# An antibody Fv against a cold-shock DNA-binding domain protein

The target is a cold-shock DNA-binding domain protein from Alphaproteobacteria.

Target sequence: MKLETNRMSQGTVKWFNTQKGYGFIDPDDSGNDVFVHITAVQNSGLNGLNEGQKVTYELEEQRNGKMAAVNLEVVE

Starting Fv, numbered sequentially along each chain: VH: EVQLVESGGGLVQPGGSLRLSCAASGFTFDWYDMNWVRQAPGKGLEWVSWIALAFGIAYYADSVKGRFTISRDNAKNSLSLQMNSLRDEDTAVYYCAREIVGTRYYTIDVWGQGTTVTVSS VL: DIQMTQSPSSVSASVGDRVTITCRASQGISNGLAWYQQKPGKAPKFLIYAASSLQSGVPSRFSGSGSGTDFTLTISSLQPEDFATYYCLQDKNFPLTFGGGTKVEIK

The predicted pose of the binder on its target:
């Protein structure tokens, strides 16, 4: 069954480099690190992310078939 | 298969201009920071320039700063190097090079075959 | 700018030999060091990142070590396909800087 109300994921920013234009989130569940593009950060109303920030996010399949974080919110 | 194919090399006089292009295929180009690296005949490798995946952020080696401009067109999967005020010491094979994803460093993981630029009178 | 001093500039070796190549950074670069192999007329090939991490598909006879300023690439048992020029790259800070290269030649 598919529902439009998917669970938000939660994790901690591992690193984010504004010059590179991306970073990674260490998910709270034992999954692989999650890629986050600066465009998704800015579309979420954020200027960037800082190492150690707790965030909620959704996983979105990208054009290359890899999953990336979108719709981010800082939980602190 | 990940590929980078450079073009636009040739013979040019000192003070002239040349534009190099790099066609990327087999990966999602707009997820990768990109580089130009050159190698003069019989010499070692020299980093030339880097461009971020977005927002036009770029860095240059001092030897080319103010003369070369790196740019990218993510819609066309292409990287470019505009070279102005060319000098004899700019003679080299120019490589398009991709930065690896997943490290905070600027590690190059994929190289093109190179295109040759010769600057001589 | 961070200078990378690579040595030796060349080494003559036989198949089966252990070959050691060093790079020294003019200032600390943590583990921001990569290694590349280049054969004549070809583009460089990526071998090692973060000083000691082997890229997928690179034979296990290649290993890297070091941190800070002193780094080593080792080929434990040289094979015919390993005759090439090897470069280190400082990739922690701009400008990115290569070592001068080490040519590994057949004896």
């Amino acid at each position: 069954m598919k529902l439009e109300t998917n669970r938000m994921s939660q994790g901690t920013v591992k690193w984010f480099n504004t010059q590179k234009g991306y970073g990674f989130i260490d998910p709270d569940d034992s999954g692989n690190d999650v890629f986050v593009h600066i465009t998704a950060v800015q579309n979420s109303g954020l200027n960037g992310l800082n190492e150690g920030q707790k965030v909620t996010y959704e996983l979105e399949e990208q054009r290359n078939g890899k999953m990336a974080a979108v719709n981010l919110e800082v939980v602190e | 298969e990940v590929q980078l194919v450079e073009s636009g090399g040739g013979l040019v006089q000192p003070g002239g201009s040349l534009r190099l292009s790099c066609a990327a295929s087999g990966f999602t180009f707009d997820w990768y920071d990109m580089n130009w690296v050159r190698q003069a005949p019989g010499k070692g490798l020299e980093w030339v320039s880097w461009i971020a995946l977005a927002f036009g952020i770029a860095y240059y080696a001092d030897s080319v700063k103010g003369r070369f401009t790196i740019s990218r067109d993510n819609a066309k999967n292409s990287l470019s190097l505009q070279m102005n005020s060319l000098r004899d010491e700019d003679t080299a094979v120019y490589y398009c090079a991709r930065e690896i994803v997943g490290t905070r460093y600027y590690t190059i993981d994929v190289w093109g075959q190179g295109t040759t630029v010769t600057v001589s009178s | 700018d961070i200078q990378m001093t690579q040595s030796p500039s060349s080494v003559s070796a036989s198949v089966g030999d252990r070959v050691t190549i060093t790079c020294r950074a003019s200032q600390g670069i943590s583990n921001g060091l990569a290694w590349y192999q280049q054969k004549p007329g070809k583009a460089p090939k990526f071998l090692i990142y973060a000083a000691s991490s082997l890229q997928s598909g690179v034979p296990s006879r290649f290993s890297g070590s070091g941190s800070g300023t002193d780094f080593t690439l080792t080929i434990s048992s040289l094979q015919p396909e390993d005759f090439a020029t090897y470069y280190c790259l400082q990739d922690k800070n701009f400008p990115l800087t290569f070592g001068g290269g080490t040519k590994v030649e057949i004896k």

Every structure and binding outcome here comes from prediction, and none has been measured.

## Heavy CDR-H1 and its neighbouring loops

How would you describe the impact of heavy W31Y/L53F/F55D/R104K on binding?

Negligible, by prediction, so the starting Fv remains the working design. Heavy Y31 rests against target F35 as the tryptophan does, and heavy K104 stays on target W15 while adding a backbone hydrogen bond to target N17. Heavy F53 reaches target H37 as well as Y22, but heavy D55 finds no lasting partner. The aromatic and basic replacements seem to do much the same jobs as before.

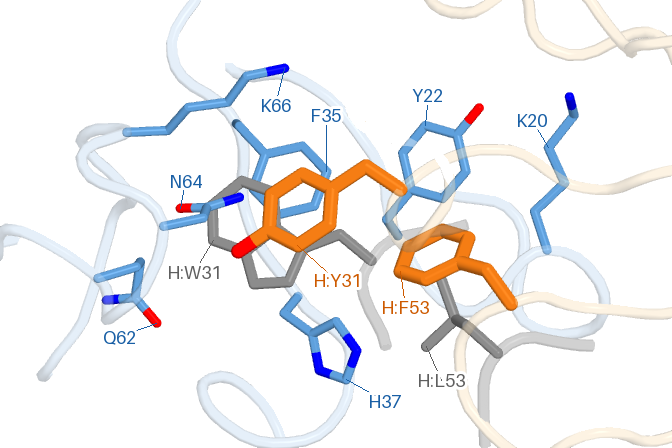
Heavy L53F/W31Y near target Y22, F35 and H37, with old side chains gray, new ones orange and target residues blue. In every panel, a dashed line is a polar contact in that particular model; a bond that most other predictions lack is treated as absent in the text.

Does heavy D30E/W31Y/F55T/G102Y bring about stronger binding than the working design's?

No, predicted binding weakens, and the substitutions are dropped. Beforehand, heavy D30 forms a salt bridge with target R63, and heavy G102 just grazes target W15, Y22 and F24. The variant cannot be placed reliably. A tyrosine may be too bulky for the glycine's spot, though this round does not isolate it.

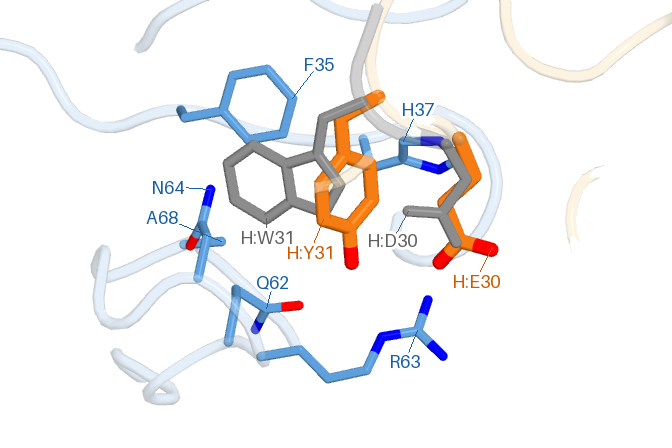
Heavy W31Y/D30E, laid onto the earlier design's pose, near target F35, H37 and R63.

Does heavy W31N reduce binding to the target?

No, it greatly increases predicted binding, and this variant becomes the working design. The CDR-H1 tryptophan lies against target F35, whereas the asparagine hydrogen-bonds to target K66. A small amide suits a lysine partner, and shedding the large ring may also let nearby loops settle: heavy L53 now reaches target F35, and heavy R104 pairs with target E51.

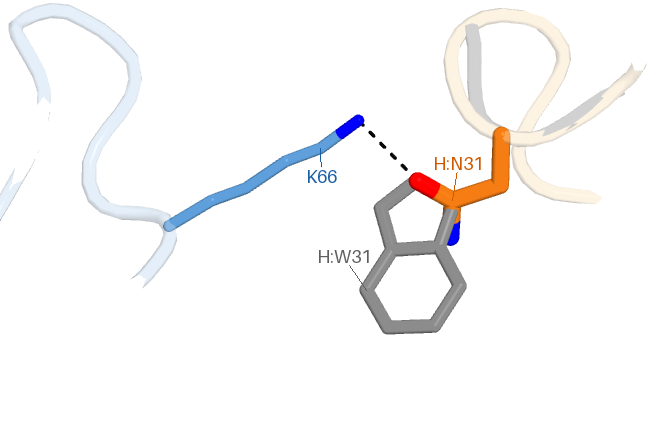
Heavy W31N beside target K66, with the old binder laid onto the new pose.

Does heavy F55R/R104Y compromise binding relative to the working design?

Yes, severely in the prediction, and neither is kept. Heavy F55 has no stable contact to lose, but heavy R104 in CDR-H3 lies on target W15, makes a backbone hydrogen bond to target N17 and forms the salt bridge with target E51. No dependable pose emerges. Tyrosine cannot supply that charge pair, although the new arginine at heavy 55 may share the blame.

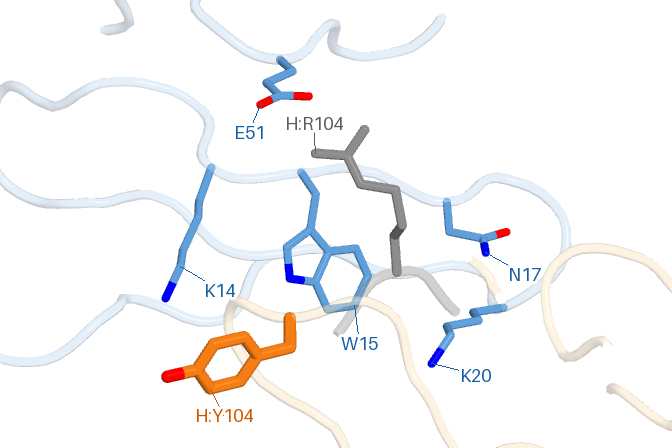
Heavy R104Y, laid onto the earlier design's pose, near target W15, N17 and E51.

What is the impact of heavy N31F/L53F/F55D/R104K on binding?

It is predicted to be negative, so the working design stands. Heavy F31 trades the hydrogen bond to target K66 for packing against target F35 and N64, heavy F53 exchanges target F35 for H37, and heavy K104 loses target E51. Heavy D33 also lets go of target K20 and Y22. Gains elsewhere, including a salt bridge from heavy D30 to target R63, apparently fail to cover these losses.

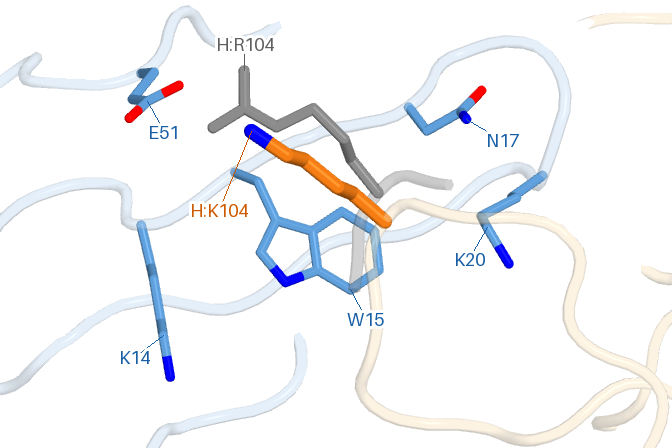
Heavy R104K near target W15, N17 and E51.

## Around target Q19, K20 and Y22

Does heavy Y59F/E99D/R104K/Y106H strengthen binding?

No, modelled binding weakens, and the set is left behind. Heavy F59, D99 and K104 preserve their predecessors' contacts. Heavy H106 still meets target Q19 and K20 but lacks the tyrosine's hydrogen bond to target N17, and heavy T103 loses its backbone hydrogen bond to target K20. Even conservative substitutions may loosen a polar network that depends on exact reach.

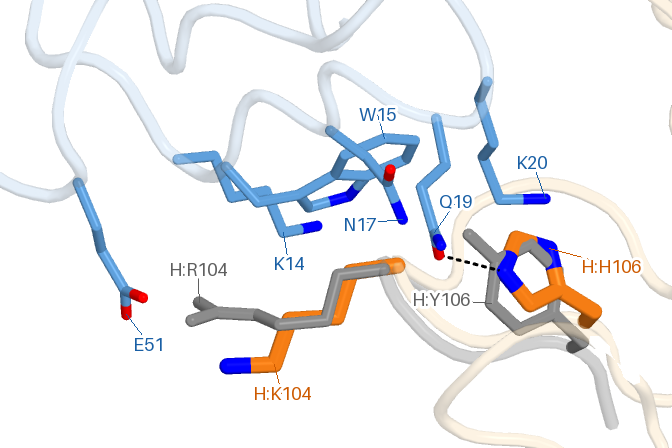
Heavy R104K/Y106H near target W15, N17, Q19, K20 and E51.

Does heavy W50Q/Y106Q reduce binding?

Yes, predicted binding falls sharply, and both aromatics stay. Heavy W50 and Y106 press against target K20, with the tyrosine also hydrogen-bonding to target N17 and Q19. The variant has no trustworthy pose. Flexible glutamines are probably poor substitutes for broad rings that cover a lysine's hydrocarbon stem.

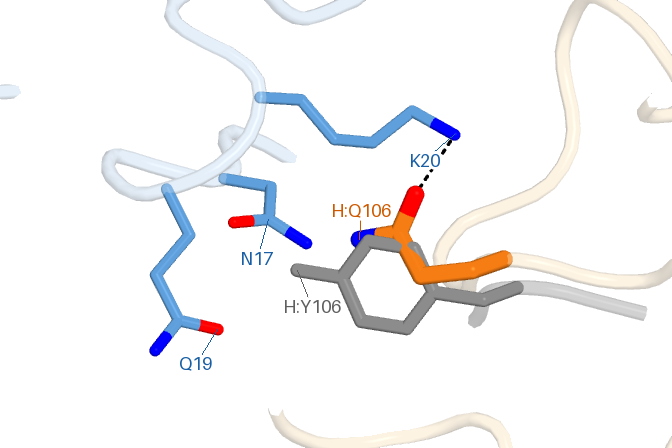
Heavy Y106Q near target N17, Q19 and K20.

Is binding compromised by heavy L53V/F55H?

Yes, the computed loss is large, and the pair is discarded. Heavy L53 in CDR-H2 nestles against target Y22 and F35, while the shorter valine holds neither. Heavy 55 lacks a steady partner before and after, and the salt bridge from heavy D33 to target K20 disappears. Lost hydrophobic reach is a plausible cause, though the valine is not tested alone.

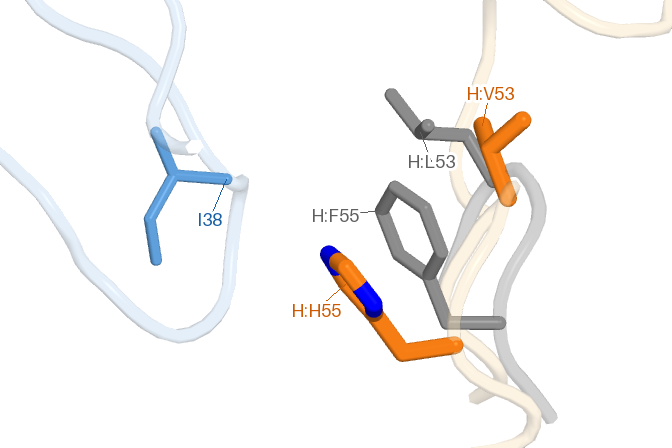
Heavy L53V/F55H with target I38, the old binder laid onto the new pose.

How would you describe the effect of heavy R104E/Y105L?

Strongly negative, by prediction, and the working design is unchanged. Heavy R104 pairs with target E51, and heavy Y105 makes a backbone hydrogen bond to target K20. The variant's placement is uncertain, but glutamate would bring a negative charge toward target E51, inviting repulsion. Any cost of the leucine cannot be separated out.

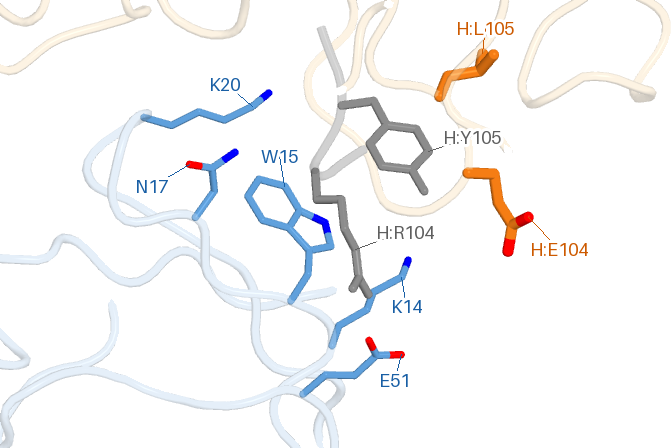
Heavy R104E/Y105L, laid onto the earlier design's pose, near target W15, K20 and E51.

Does heavy D33T bring about stronger binding?

No, binding is expected to be far weaker, so the aspartate stays. Heavy D33 forms a salt bridge with target K20, and both hydrogen-bonds to and leans on target Y22. With threonine, no convincing complex is found. A neutral, branched side chain cannot form that salt bridge, which probably accounts for part of the loss.

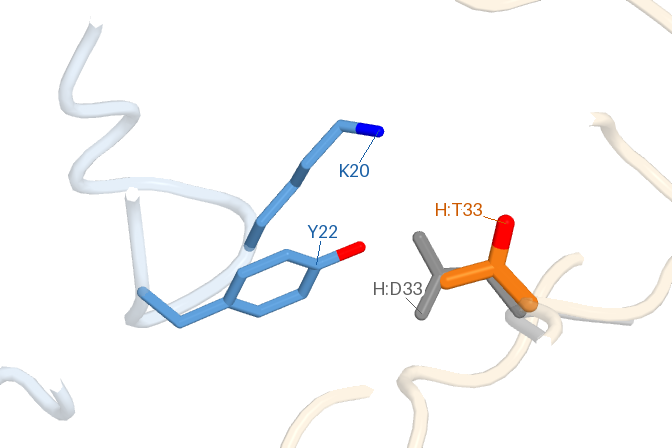
Heavy D33T, laid onto the earlier design's pose, beside target K20 and Y22.

Does heavy A52N together with light F94L reduce binding?

No, predicted binding increases, and both enter the working design. Heavy A52 only brushes target K20, whereas asparagine hydrogen-bonds to that residue's backbone. In CDR-L3, light L94 keeps the phenylalanine's packing against target Q19 and adds a backbone hydrogen bond to it. Either new bond could help secure this target loop, and the round does not tell them apart.

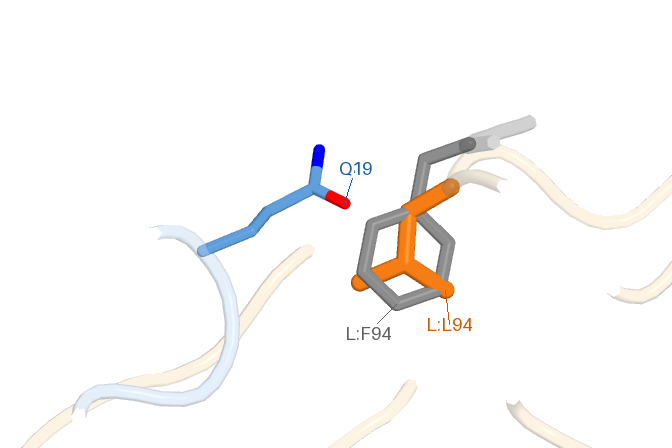
Light F94L beside target Q19.

## Heavy 31 and CDR-H2

Does heavy N31W compromise binding relative to the working design?

Yes, heavily in the model, and it is not adopted. Tryptophan removes the amide that hydrogen-bonds to target K66, and the variant has no reliable pose. This mirrors the earlier W31N round and suggests that the large ring fits poorly among these neighbours.

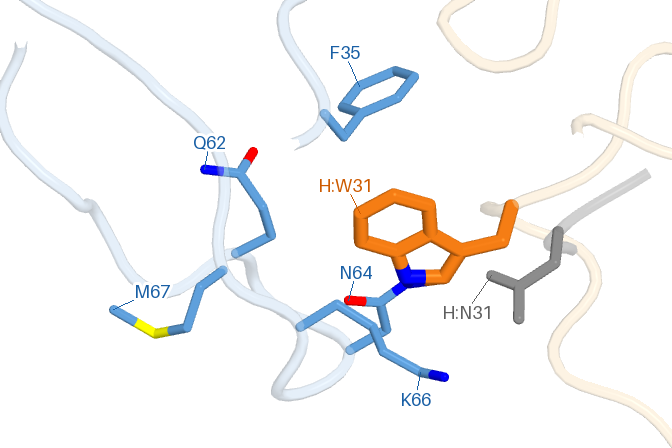
Heavy N31W near target F35, N64 and K66.

What impact does heavy N31W/F55D have on binding?

A strongly negative one is predicted, so the working design holds. The asparagine that engages target K66 is again removed, while heavy F55 has no persistent contact to give up. The complex remains poorly defined, and aspartate at heavy 55 is evidently not enough to accommodate the tryptophan.

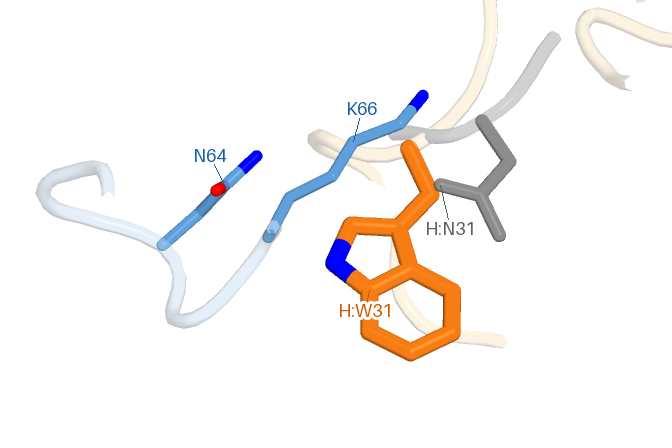
Heavy N31W near target N64 and K66.

Does heavy N31W/L53F/F55D/I57L give stronger binding than the working design?

Yes, stronger binding is predicted, and all four are carried forward. Heavy W31 replaces the asparagine's hydrogen bond with packing against target F24, F35 and K66. Heavy F53 covers target Y22 and F35 as leucine does, and heavy D55 now touches and hydrogen-bonds to target H37. Heavy A54 gains target F35, and heavy Y59 bonds to the backbone of target Q19.

Only heavy L53F/I57L separates this variant from the previous one, so one or both make the difference. Heavy L57, like the isoleucine, merely skims target Q19, K20 and G21. That makes the new ring at heavy 53 the likelier cause, perhaps by organizing an aromatic cluster, but this is an inference.

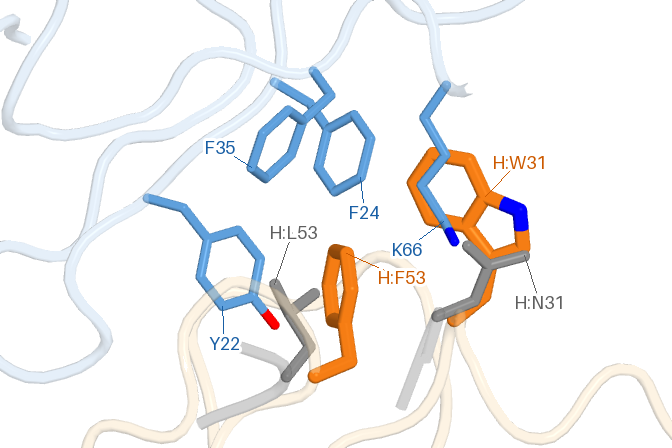
Heavy L53F/N31W near target Y22, F24, F35 and K66.

## Side chains facing target Q19 and K20

Does heavy D33E reduce binding to the target?

Yes, computed binding drops steeply, and aspartate is retained. Glutamate keeps the same contacts with target K20 and Y22, so those do not explain the result. Elsewhere, heavy D30 loses its salt bridge with target K66, and heavy W31 leaves target F24 and F35. The extra methylene may preserve the local bonds only by displacing CDR-H1.

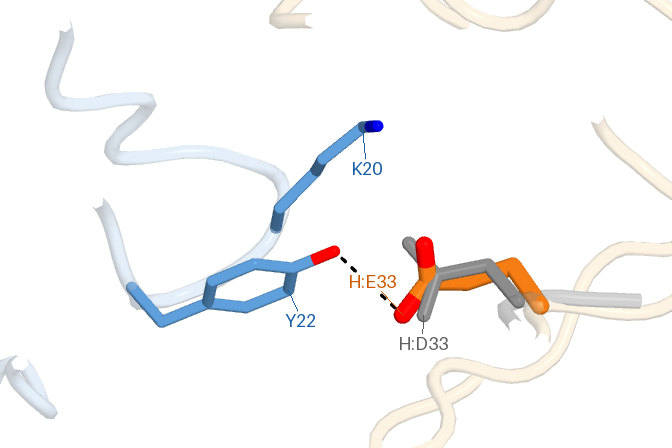
Heavy D33E beside target K20 and Y22.

Does heavy Y106E with light L94H compromise binding?

Yes, the predicted loss is large, and neither is kept. Heavy E106 gains a salt bridge with target K20 but gives up the tyrosine's hydrogen bonds to target N17 and Q19. Light H94 retains the backbone bond to target Q19 without the leucine's packing. Heavy W31 also loses target F24, and heavy T103 its backbone bond to target K20. An extra charge pair seems a poor exchange for all this.

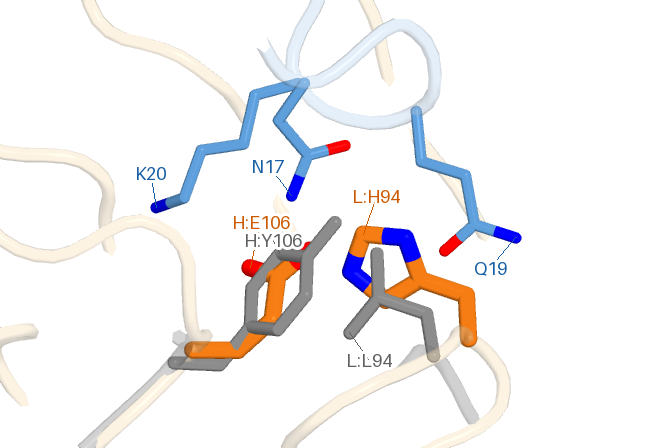
Heavy Y106E and light L94H near target N17, Q19 and K20.

## The interface as a whole

The best design overall carries heavy A52N/L53F/F55D/I57L and light F94L, with heavy 31 back at its starting tryptophan. It is predicted to bind far better than the starting Fv, with a confidently modelled interface.

Final sequence: VH: EVQLVESGGGLVQPGGSLRLSCAASGFTFDWYDMNWVRQAPGKGLEWVSWINFADGLAYYADSVKGRFTISRDNAKNSLSLQMNSLRDEDTAVYYCAREIVGTRYYTIDVWGQGTTVTVSS VL: DIQMTQSPSSVSASVGDRVTITCRASQGISNGLAWYQQKPGKAPKFLIYAASSLQSGVPSRFSGSGSGTDFTLTISSLQPEDFATYYCLQDKNLPLTFGGGTKVEIK

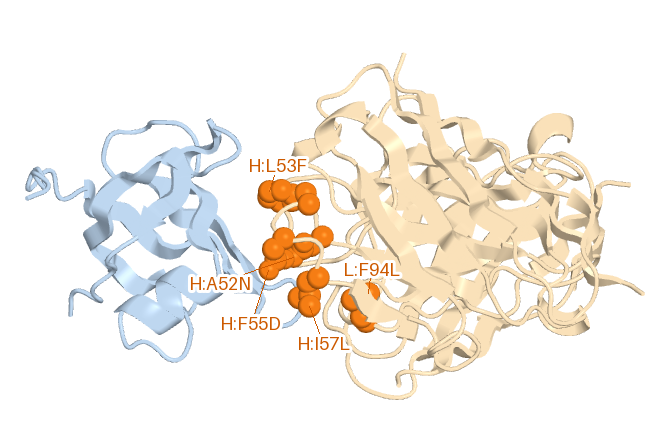
The whole final complex, with the target pale blue, the binder pale orange and side chains that differ from the start as orange spheres.

The predictions favor a binder that surrounds target K20, using acids at heavy D33 and E99, rings at heavy W50 and Y106, an amide at heavy N52 and backbone hydrogen bonds from CDR-H3. Heavy 33 appears to need both the charge and the short length of aspartate. Nearby, heavy Y59 and light L94 hold target Q19, while the long, positive heavy R104 spans target W15 and E51.

On the aromatic surface of target Y22, F24 and F35, they favor heavy W31 and F53 in company with heavy L57 and D55, the last engaging target H37. With heavy L53 and I57, asparagine is much preferred to tryptophan at heavy 31, so these positions are best chosen together.

The predictions disfavor threonine or glutamate at heavy 33. On the less direct evidence of combined substitutions, they also argue against shortening heavy 53, adding bulk at heavy G102, removing the positive charge at heavy 104, or replacing heavy W50 and Y106 with smaller polar side chains.